Design review of a nanobody against a bacterial cupin domain

The target was a cupin domain-containing protein from Gammaproteobacteria, and the sequence used may be just one domain of it. The site lay across a set of strands and their adjoining loops. The binder was a 126-residue nanobody (VHH).

Target sequence: MKYSSELFLKGSEQERVKVDEGMFRQNLGFNDKLMLCRVNFETGSIGYTHAHPHSQVAYVESGAFDFTIGSETKRLVAGDCAYIPPNEQHGAVCIEAGVLLDIFSPVREDFLEDEDS

Starting nanobody: EVQLVESGGGLVQPGGSLRLSCAASGRTDSILFMAWFRQAPGQEREFVAGILWATGETLYADSVRGRFTNSRDNSKNTLYLQMNSLRAEDTAVYYCAAFTLEIDDDTGEPVPNLYWGQGTLVTVSS

This is the structural model for those sequences.
């Protein structure tokens, strides 16, 4: 196992990393097989992202988001989620400022290697 | 692909008004969301106002709500920002942005894209 987080993480103590305009990510629990991230979005932020090989579930903790996955766009609100299959093109527009919980399998190594060692 | 050209910026006194325009051309049928962002010298670019293209639903940053009005023409090719009660803090370069979903001609797959205009300068000074 190459990557592993602490067993217990306090969300308030995790570093927020700016990933684009109005978007801030916190890496939470993870190992080589899975990863949880918490992402804060400001209204109007555009989560433009290319396809990636990781399976992803995006769960809306708060706010409202228009998710585009393939050719479909859906409005998701607190309690809703989006499943993004491997290598599927996707993006999102933040409609009402809020938080996404992004779950990846396997781990997003690029999110861990972005930190300067 | 989509091209965006902003216009309507200029010098105005505090309390004055300006109307910005953003003309979209190209694959305009692919637009999902269009918005205004602004960047003051030494500051990060920030969201101002936007419109969801299919529904016409409008979004506003808190700092401009009640003063700025985002709108579009019936052809859905031009985005407008009516700026009223302007303040010195509104001084910035205003950028138009378009979030699109375009079919890749080679693969046939839908691909989201984000386009930016060149910007138009708004200066609010007494």
């Amino acid at each position: 196992m190459k990557y592993s987080s602490e067993l217990f993480l306090k969300g308030s103590e995790q570093e927020r990393v700016k990933v684009d305009e109005g978007m801030f990510r916190q890496n939470l629990g993870f190992n080589d097989k899975l990863m949880l991230c918490r992402v804060n979005f400001e209204t109007g932020s555009i989560g433009y992202t290319h396809a990636h090989p990781h399976s992803q579930v995006a769960y809306v903790e708060s706010g409202a988001f228009d998710f585009t996955i393939g050719s479909e766009t859906k409005r998701l609100v607190a309690g809703d989620c989006a499943y993004i299959p491997p290598n599927e093109q996707h993006g999102a527009v933040c409609i009402e400022a809020g938080v996404l919980l992004d779950i990846f399998s396997p781990v997003r190594e690029d999110f861990l290697e972005d930190e300067d060692s | 692909e989509v091209q965006l050209v902003e216009s309507g910026g200029g010098l105005v006194q505090p309390g004055g008004s300006l109307r910005l325009s953003c003309a979209a051309s190209g694959r305009t049928d692919s637009i999902l969301f269009m918005a205004w962002f602004r960047q003051a010298p030494g500051q990060e670019r920030e969201f101002v106002a936007g419109i969801l293209w299919a529904t016409g639903e409008t979004l506003y940053a808190d700092s401009v709500r009640g003063r700025f009005t985002n709108s579009r023409d019936n052809s859905k090719n031009t985005l407008y920002l009516q700026m009223n009660s302007l303040r010195a803090e509104d001084t910035a370069v205003y950028y138009c942005a378009a979030f699109t979903l375009e079919i890749d001609d080679d693969t046939g797959e839908p691909v989201p894209n984000l386009y930016w205009g060149q910007g138009t300068l708004v200066t609010v000074s007494s």

Numbering runs sequentially along each chain, not by an antibody scheme. The target's strands offered the largely hydrophobic side chains of Ile46, Tyr48, Val93 and Ile95, along with Thr68 and His90, and its loops added His50, Gly70, Ser71 and Gln89. The nanobody covered this surface mainly with its three CDR loops, while its Glu44 and Glu57 formed salt bridges with target Lys18 and Arg75, respectively.

All structures and outcomes here were computed, so real binding may differ. Each round made substitutions in the best nanobody so far, called the template, and was judged against it.

Round 1 tried F33M/N113S. In CDR1, Phe33 had rested against target Ile46 and Val93, while Asn113 in CDR3 only grazed target Tyr48. Set against the template, the variant was predicted to be a far weaker binder and was dropped. It could not be placed on the target with confidence. Flexible methionine may have covered these hydrophobic residues less well than a flat ring, though the two substitutions were not separated.

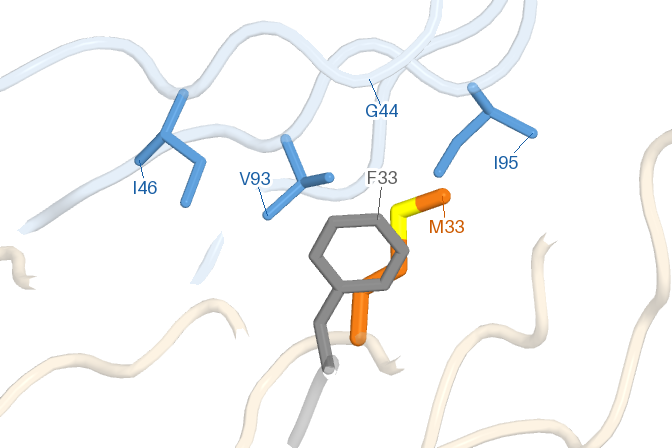
F33M near target Gly44, Ile46, Val93 and Ile95, with the old side chain in gray, the new one in orange and target residues in blue. Each close-up shows one of several predicted models, with close polar atoms joined by dashes; the text goes by what most predictions agree on, which may be fewer bonds.

Round 2 made L101N in CDR3, where the leucine had lain against target Thr68 and Ser71. Predicted engagement of the target intensified, and the variant became the template. Asn101 kept the Thr68 contact and, in place of touching Ser71, hydrogen bonded to the backbone of target Gly70. An amide probably suited this polar loop because it could pair with exposed backbone, which leucine's side chain cannot do.

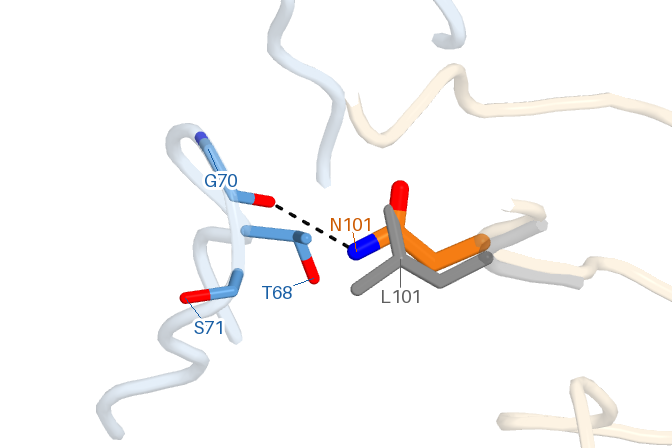
L101N with target Thr68, Gly70 and Ser71.

Round 3 combined L32H/L59P/L114P. Leu32 in CDR1 had touched target Thr68, Leu59 in CDR2 target Ile95, and Leu114 in CDR3 target Tyr48. The binder bearing these substitutions was expected to stick far worse than the template, and no reliable complex emerged. Nonpolar contacts were disturbed in every CDR, and proline also restricts the backbone and removes its amide hydrogen, so no single cause could be named.

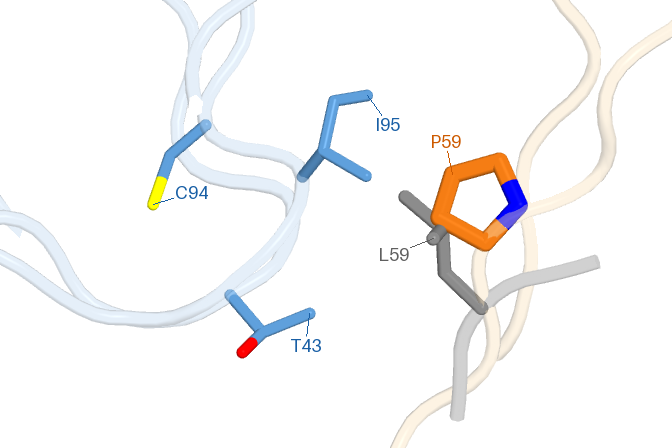
L59P with target Thr43, Cys94 and Ile95.

Round 4 tested P110Q/P112Y in CDR3. Pro110 had sat against target Gly70 and Ser71, and Pro112 against target Gln89 and His90. This variant was modelled as a weaker binder than the template and was set aside. Gln110 hydrogen bonded to the backbone of target Ser71. Tyr112 extended its reach to target Tyr48 and Thr68 and bonded to the backbone at Thr68 and Gly70, while the binder's Asn101 lost touch with Thr68. The added contacts did not explain the decline, which may have reflected crowding or a less rigid loop.

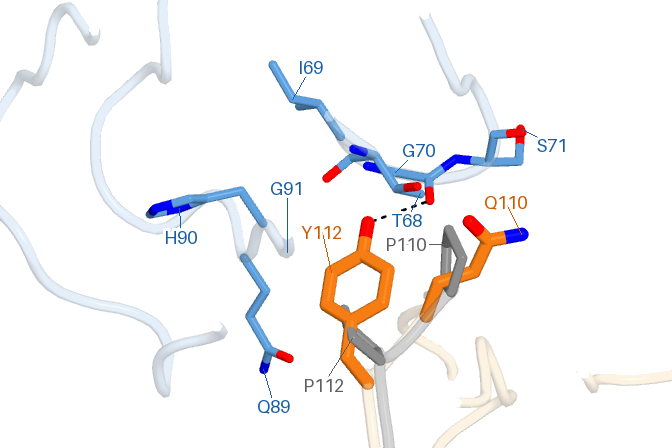
P110Q/P112Y with target Thr68, Gly70, Ser71, Gln89 and His90.

Round 5 made L59F alone, changing a CDR2 leucine that leaned on target Ile95. Computed engagement waned sharply, and the template stood. With no dependable pose to inspect, the reason was uncertain. Phenylalanine is also hydrophobic, so the position probably depended on leucine's size and shape as well.

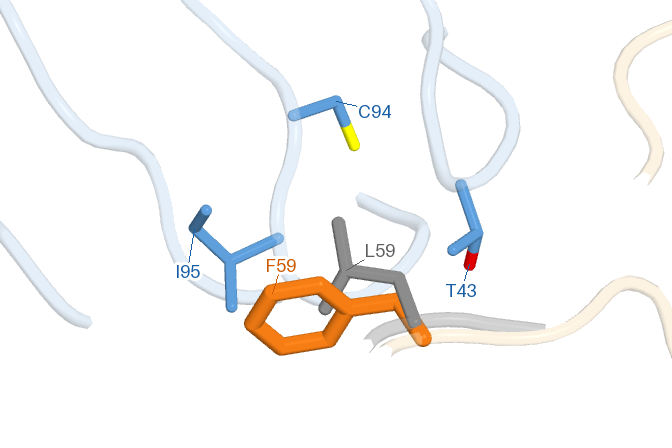
L59F laid onto the template's pose, with target Thr43, Cys94 and Ile95.

Round 6 tried V111I in CDR3, where the valine had contacted target Gln89. The binder bearing it was predicted to stick about as well as the template, and the substitution was not kept. Ile111 made the same contact, so one more nonpolar carbon apparently offered little to this polar patch.

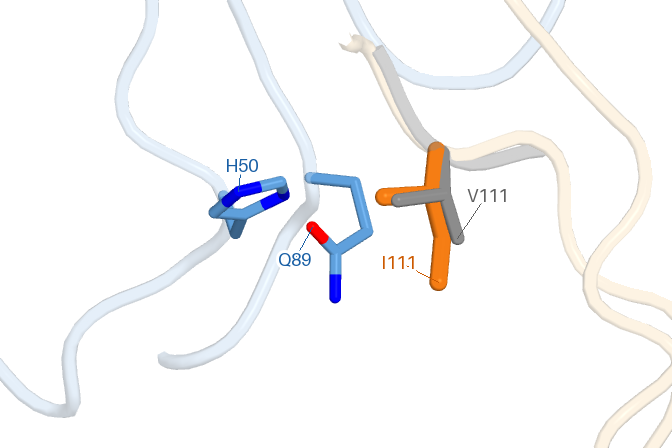
V111I with target His50 and Gln89.

Round 7 brought together F33Y/G56D/F99Y. Phe33 had covered target Ile46 and Val93, Gly56 in CDR2 had no consistent contact, and Phe99 in CDR3 had spanned target Ile46, Tyr48, Gly91 and Val93. The variant was computed to be a roughly equivalent binder, leaving the template in place. Both tyrosines stayed on Ile46 and Val93 and hydrogen bonded to the target's backbone, Tyr33 at Gly44 and Tyr99 at Ala92. Tyr99 gave up the Tyr48 contact, and Asp56 found no partner. The new bonds may only have repaid the cost of taking the hydroxyls out of water.

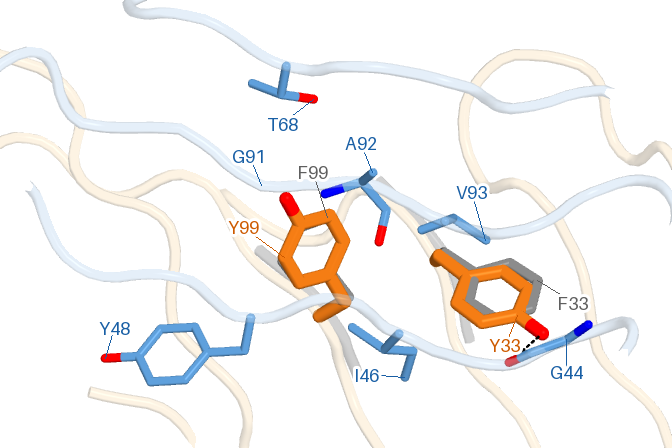
F33Y and F99Y with target Gly44, Ile46, Tyr48, Ala92 and Val93.

Round 8 made L114I, at the CDR3 leucine lying against target Tyr48. Modelled engagement fell steeply, no convincing complex formed, and the variant was discarded. The two side chains are isomers, which pointed to shape. Isoleucine branches next to the backbone, and that may have spoiled either the fit against Tyr48 or the conformation of the loop.

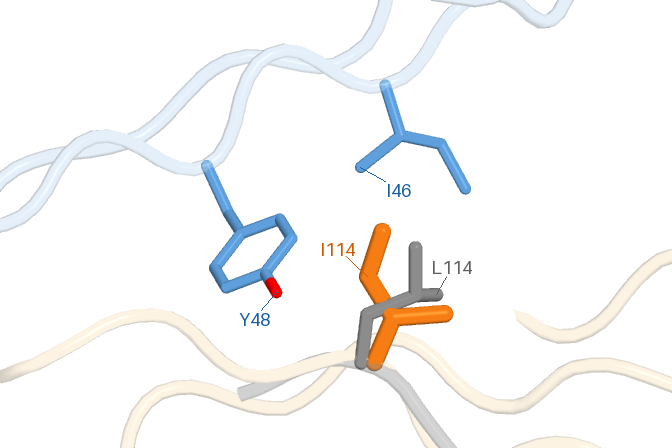
L114I laid onto the template's pose, with target Ile46 and Tyr48.

Round 9 tested E57A/L59F/N101L. Glu57 in CDR2 had paired with target Arg75, Leu59 had touched target Ile95, and Asn101 had met target Thr68 and the Gly70 backbone. This binder was expected to stick far worse than the template, and its placement was uncertain. L59F alone had already done similar damage and N101L undid round 2, so the worth of the salt bridge could not be judged.

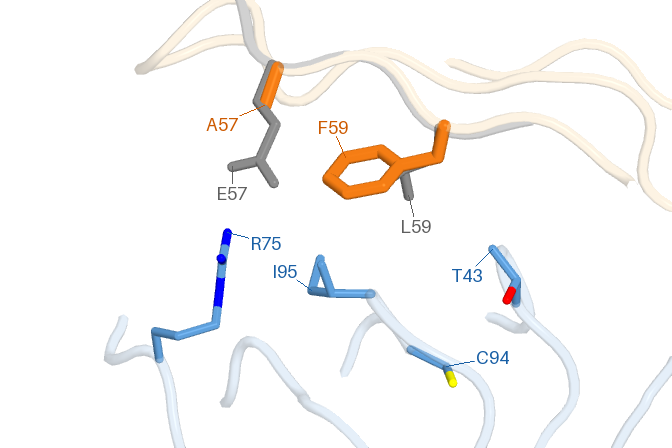
E57A and L59F laid onto the template's pose, with target Thr43, Arg75 and Ile95.

Round 10 made P112Y by itself, replacing the proline that rested on target Gln89 and His90. Against the template, it was a far weaker binder in the prediction and was rejected. Tyr112 added contacts with target Tyr48 and Thr68 and a hydrogen bond to the Gly70 backbone. However, the binder's Phe99 lost target Gly91, Asn101 lost Thr68, and Pro110 lost Ser71. The large ring seemed to make room for itself at its neighbors' expense, and P110Q may have softened that effect in round 4.

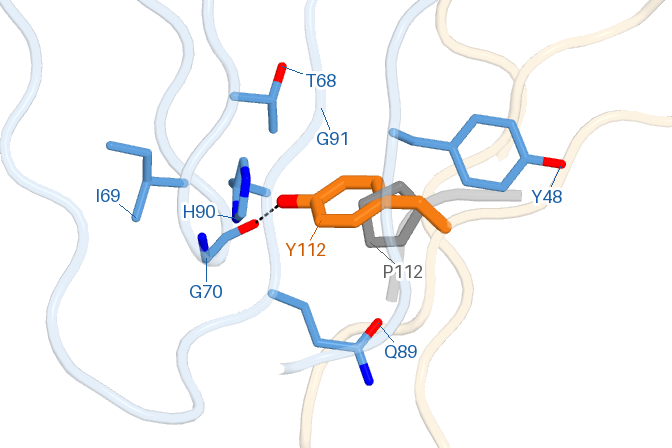
P112Y with target Tyr48, Thr68, Gly70, Gln89 and His90.

Round 11 paired F33Y/N113Y. Phe33 had lain over target Ile46 and Val93, and Asn113 had only brushed target Tyr48. Predicted engagement persisted essentially unchanged, and neither substitution was adopted. Tyr33 again kept the hydrophobic contacts and bonded to the backbone of target Gly44, while Tyr113 made no lasting contact. Position 113 thus looked peripheral, which made F33M the likelier culprit in round 1.

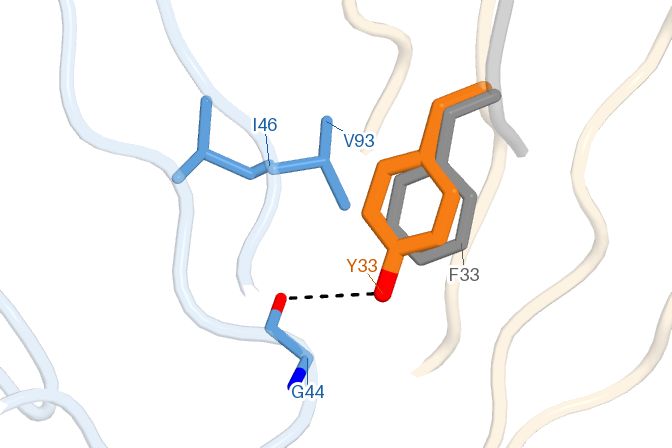
F33Y with target Gly44, Ile46 and Val93.

Round 12 tried F33S/L52Y/N101I. Phe33 had contacted target Ile46 and Val93, Leu52 in CDR2 target Ile95, and Asn101 target Thr68 and Gly70. The resulting binder was modelled as sticking far worse than the template, with no trustworthy pose. Serine removed a ring from the hydrophobic surface, tyrosine added bulk beside Ile95, and isoleucine could not supply asparagine's hydrogen bond. Any of these could have contributed.

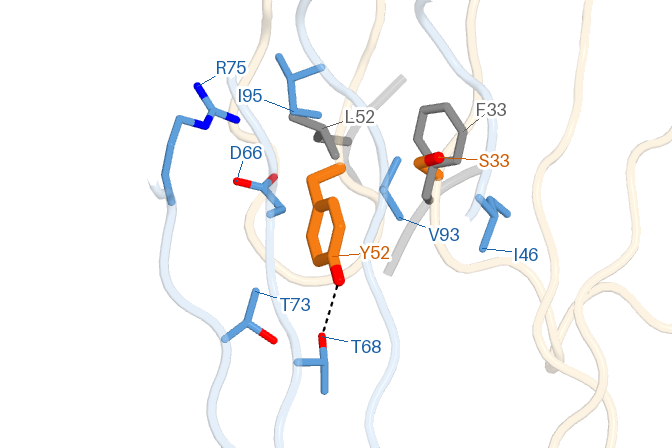
F33S and L52Y with target Ile46, Arg75, Val93 and Ile95.

Round 13 made L59N/F99Y/L114V. Leu59 had met target Ile95, Phe99 the target patch of Ile46, Tyr48, Gly91 and Val93, and Leu114 target Tyr48. The variant was predicted to be a much weaker binder than the template, and no clear binding mode was found. Since F99Y had been tolerated in round 7, suspicion fell on polar asparagine at 59 and on valine at 114, which branches early as isoleucine does.

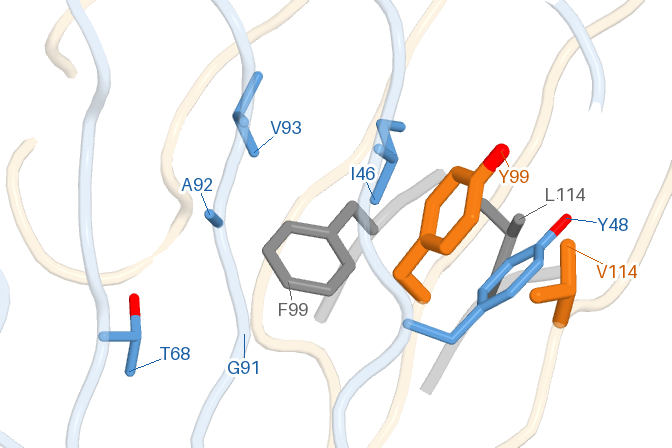
F99Y and L114V with target Ile46, Tyr48, Gly91 and Val93.

Round 14 combined F33Y/T55S/P112L. Phe33 had sat on target Ile46 and Val93, Thr55 in CDR2 had no regular contact, and Pro112 had touched target Gln89 and His90. Computed engagement strengthened, and all three substitutions entered the template. Tyr33 made its bond to the target's Gly44 backbone, Ser55 stayed clear of the target, and Leu112 lay against target Thr68 and His90. Meanwhile the binder's Phe99 lost target Gly91, Asn101 lost Thr68, and Val111 loosened from Gln89.

Earlier variants with F33Y had brought no gain, so leucine may have helped by filling the space at 112 more comfortably than tyrosine's rigid ring. It was not tested alone, though, and similar losses had accompanied P112Y, so the contacts did not settle the matter.

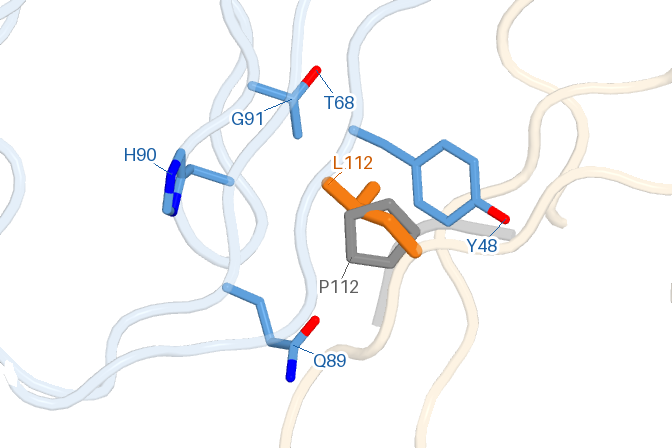
P112L with target Tyr48, Thr68, Gln89 and His90.

Round 15 tested L59V/F99I/L114D. Leu59 had rested on target Ile95, Phe99 on target Ile46, Tyr48 and Val93, and Leu114 on Tyr48. The binder bearing them was expected to stick far worse than the template and could not be positioned reliably. It had a shorter side chain at 59, no ring at 99 and a charge at 114. Each plausibly weakened the hydrophobic contact, but their shares were unknown.

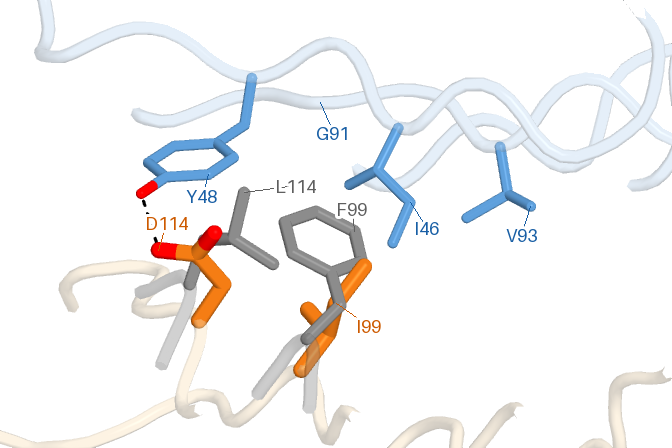
F99I and L114D with target Ile46, Tyr48, Gly91 and Val93.

Round 16 made T100A/V111Y in CDR3. Thr100 had no stable contact, and Val111 by then only skimmed target His50 and Gln89. The variant was predicted to be a stronger binder and became the template. Tyr111 lay against His50 and hydrogen bonded to it. Nearby, the binder's Asn101 gained a bond to Gln89, and Leu112 reached target Tyr48 and bonded through its backbone to His50. A long, polar aromatic probably suited this loop better than valine or isoleucine, although Ala100, which stayed off the target, may have helped CDR3 settle.

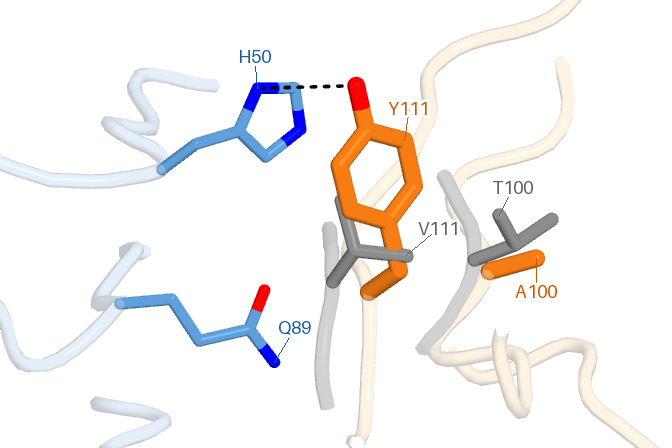
T100A/V111Y with target His50 and Gln89.

Round 17 made L59S, at the leucine adjoining target Ile95. Modelled engagement dropped sharply, no credible pose remained, and the template was retained. Small, polar serine probably left Ile95 poorly covered. Taken with L59F, this suggested that the position needed a nonpolar side chain of closely matched size.

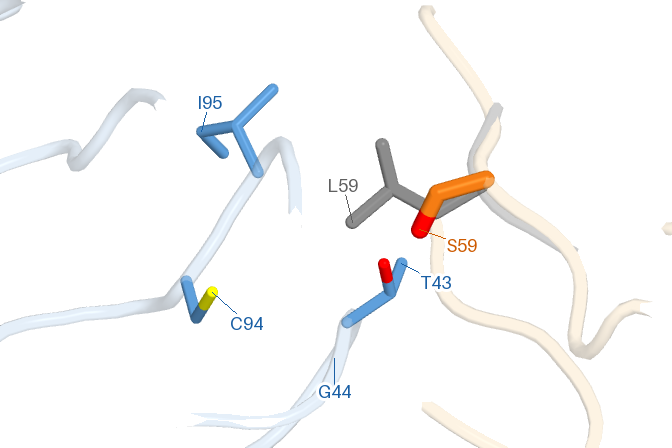
L59S laid onto the template's pose, with target Thr43, Gly44, Cys94 and Ile95.

The best design overall came from round 16 and carried F33Y/T55S/T100A/L101N/V111Y/P112L. It was predicted to bind far better than the starting nanobody, with a confidently modelled interface.

Final nanobody: EVQLVESGGGLVQPGGSLRLSCAASGRTDSILYMAWFRQAPGQEREFVAGILWASGETLYADSVRGRFTNSRDNSKNTLYLQMNSLRAEDTAVYYCAAFANEIDDDTGEPYLNLYWGQGTLVTVSS

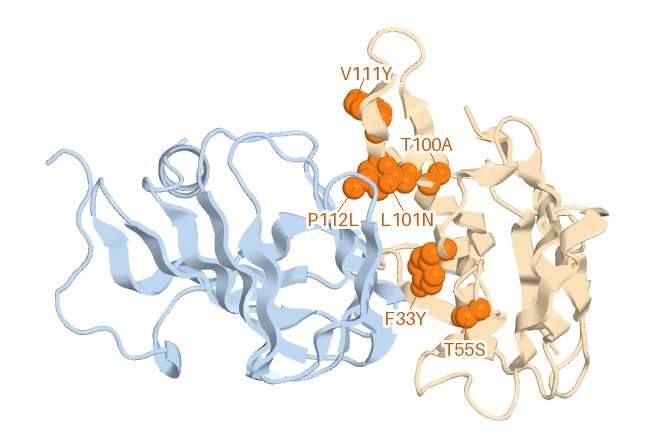
The whole final complex, with the target in pale blue, the binder in pale orange and the side chains that differ from the start as orange spheres.

On the target's strands, the predictions favored closely fitted hydrophobic contacts. Target Ile46 and Val93 were best served by aromatic rings at binder positions 33 and 99, with phenylalanine or tyrosine tolerated. Leucines at binder 52 and 59 covered target Ile95, and Leu114 covered target Tyr48 and Ile46. Every variant that replaced Leu59 or Leu114 was predicted to be far worse, even with isoleucine alone at 114, so both appeared best left intact. The evidence for Leu52 was thinner, and the salt bridges to target Lys18 and Arg75 were retained without being tested individually.

Along the target's loops, the predictions favored hydrogen bonding from CDR3, with asparagine at binder 101 for target Gly70 and Gln89 and tyrosine at 111 for target His50. Between them and Leu114, the best design placed leucine at 112 against target Tyr48, Thr68, Gln89 and His90. The predictions argued against tyrosine at 112 despite its added contacts, and against combinations that removed the rings at 33 or 99.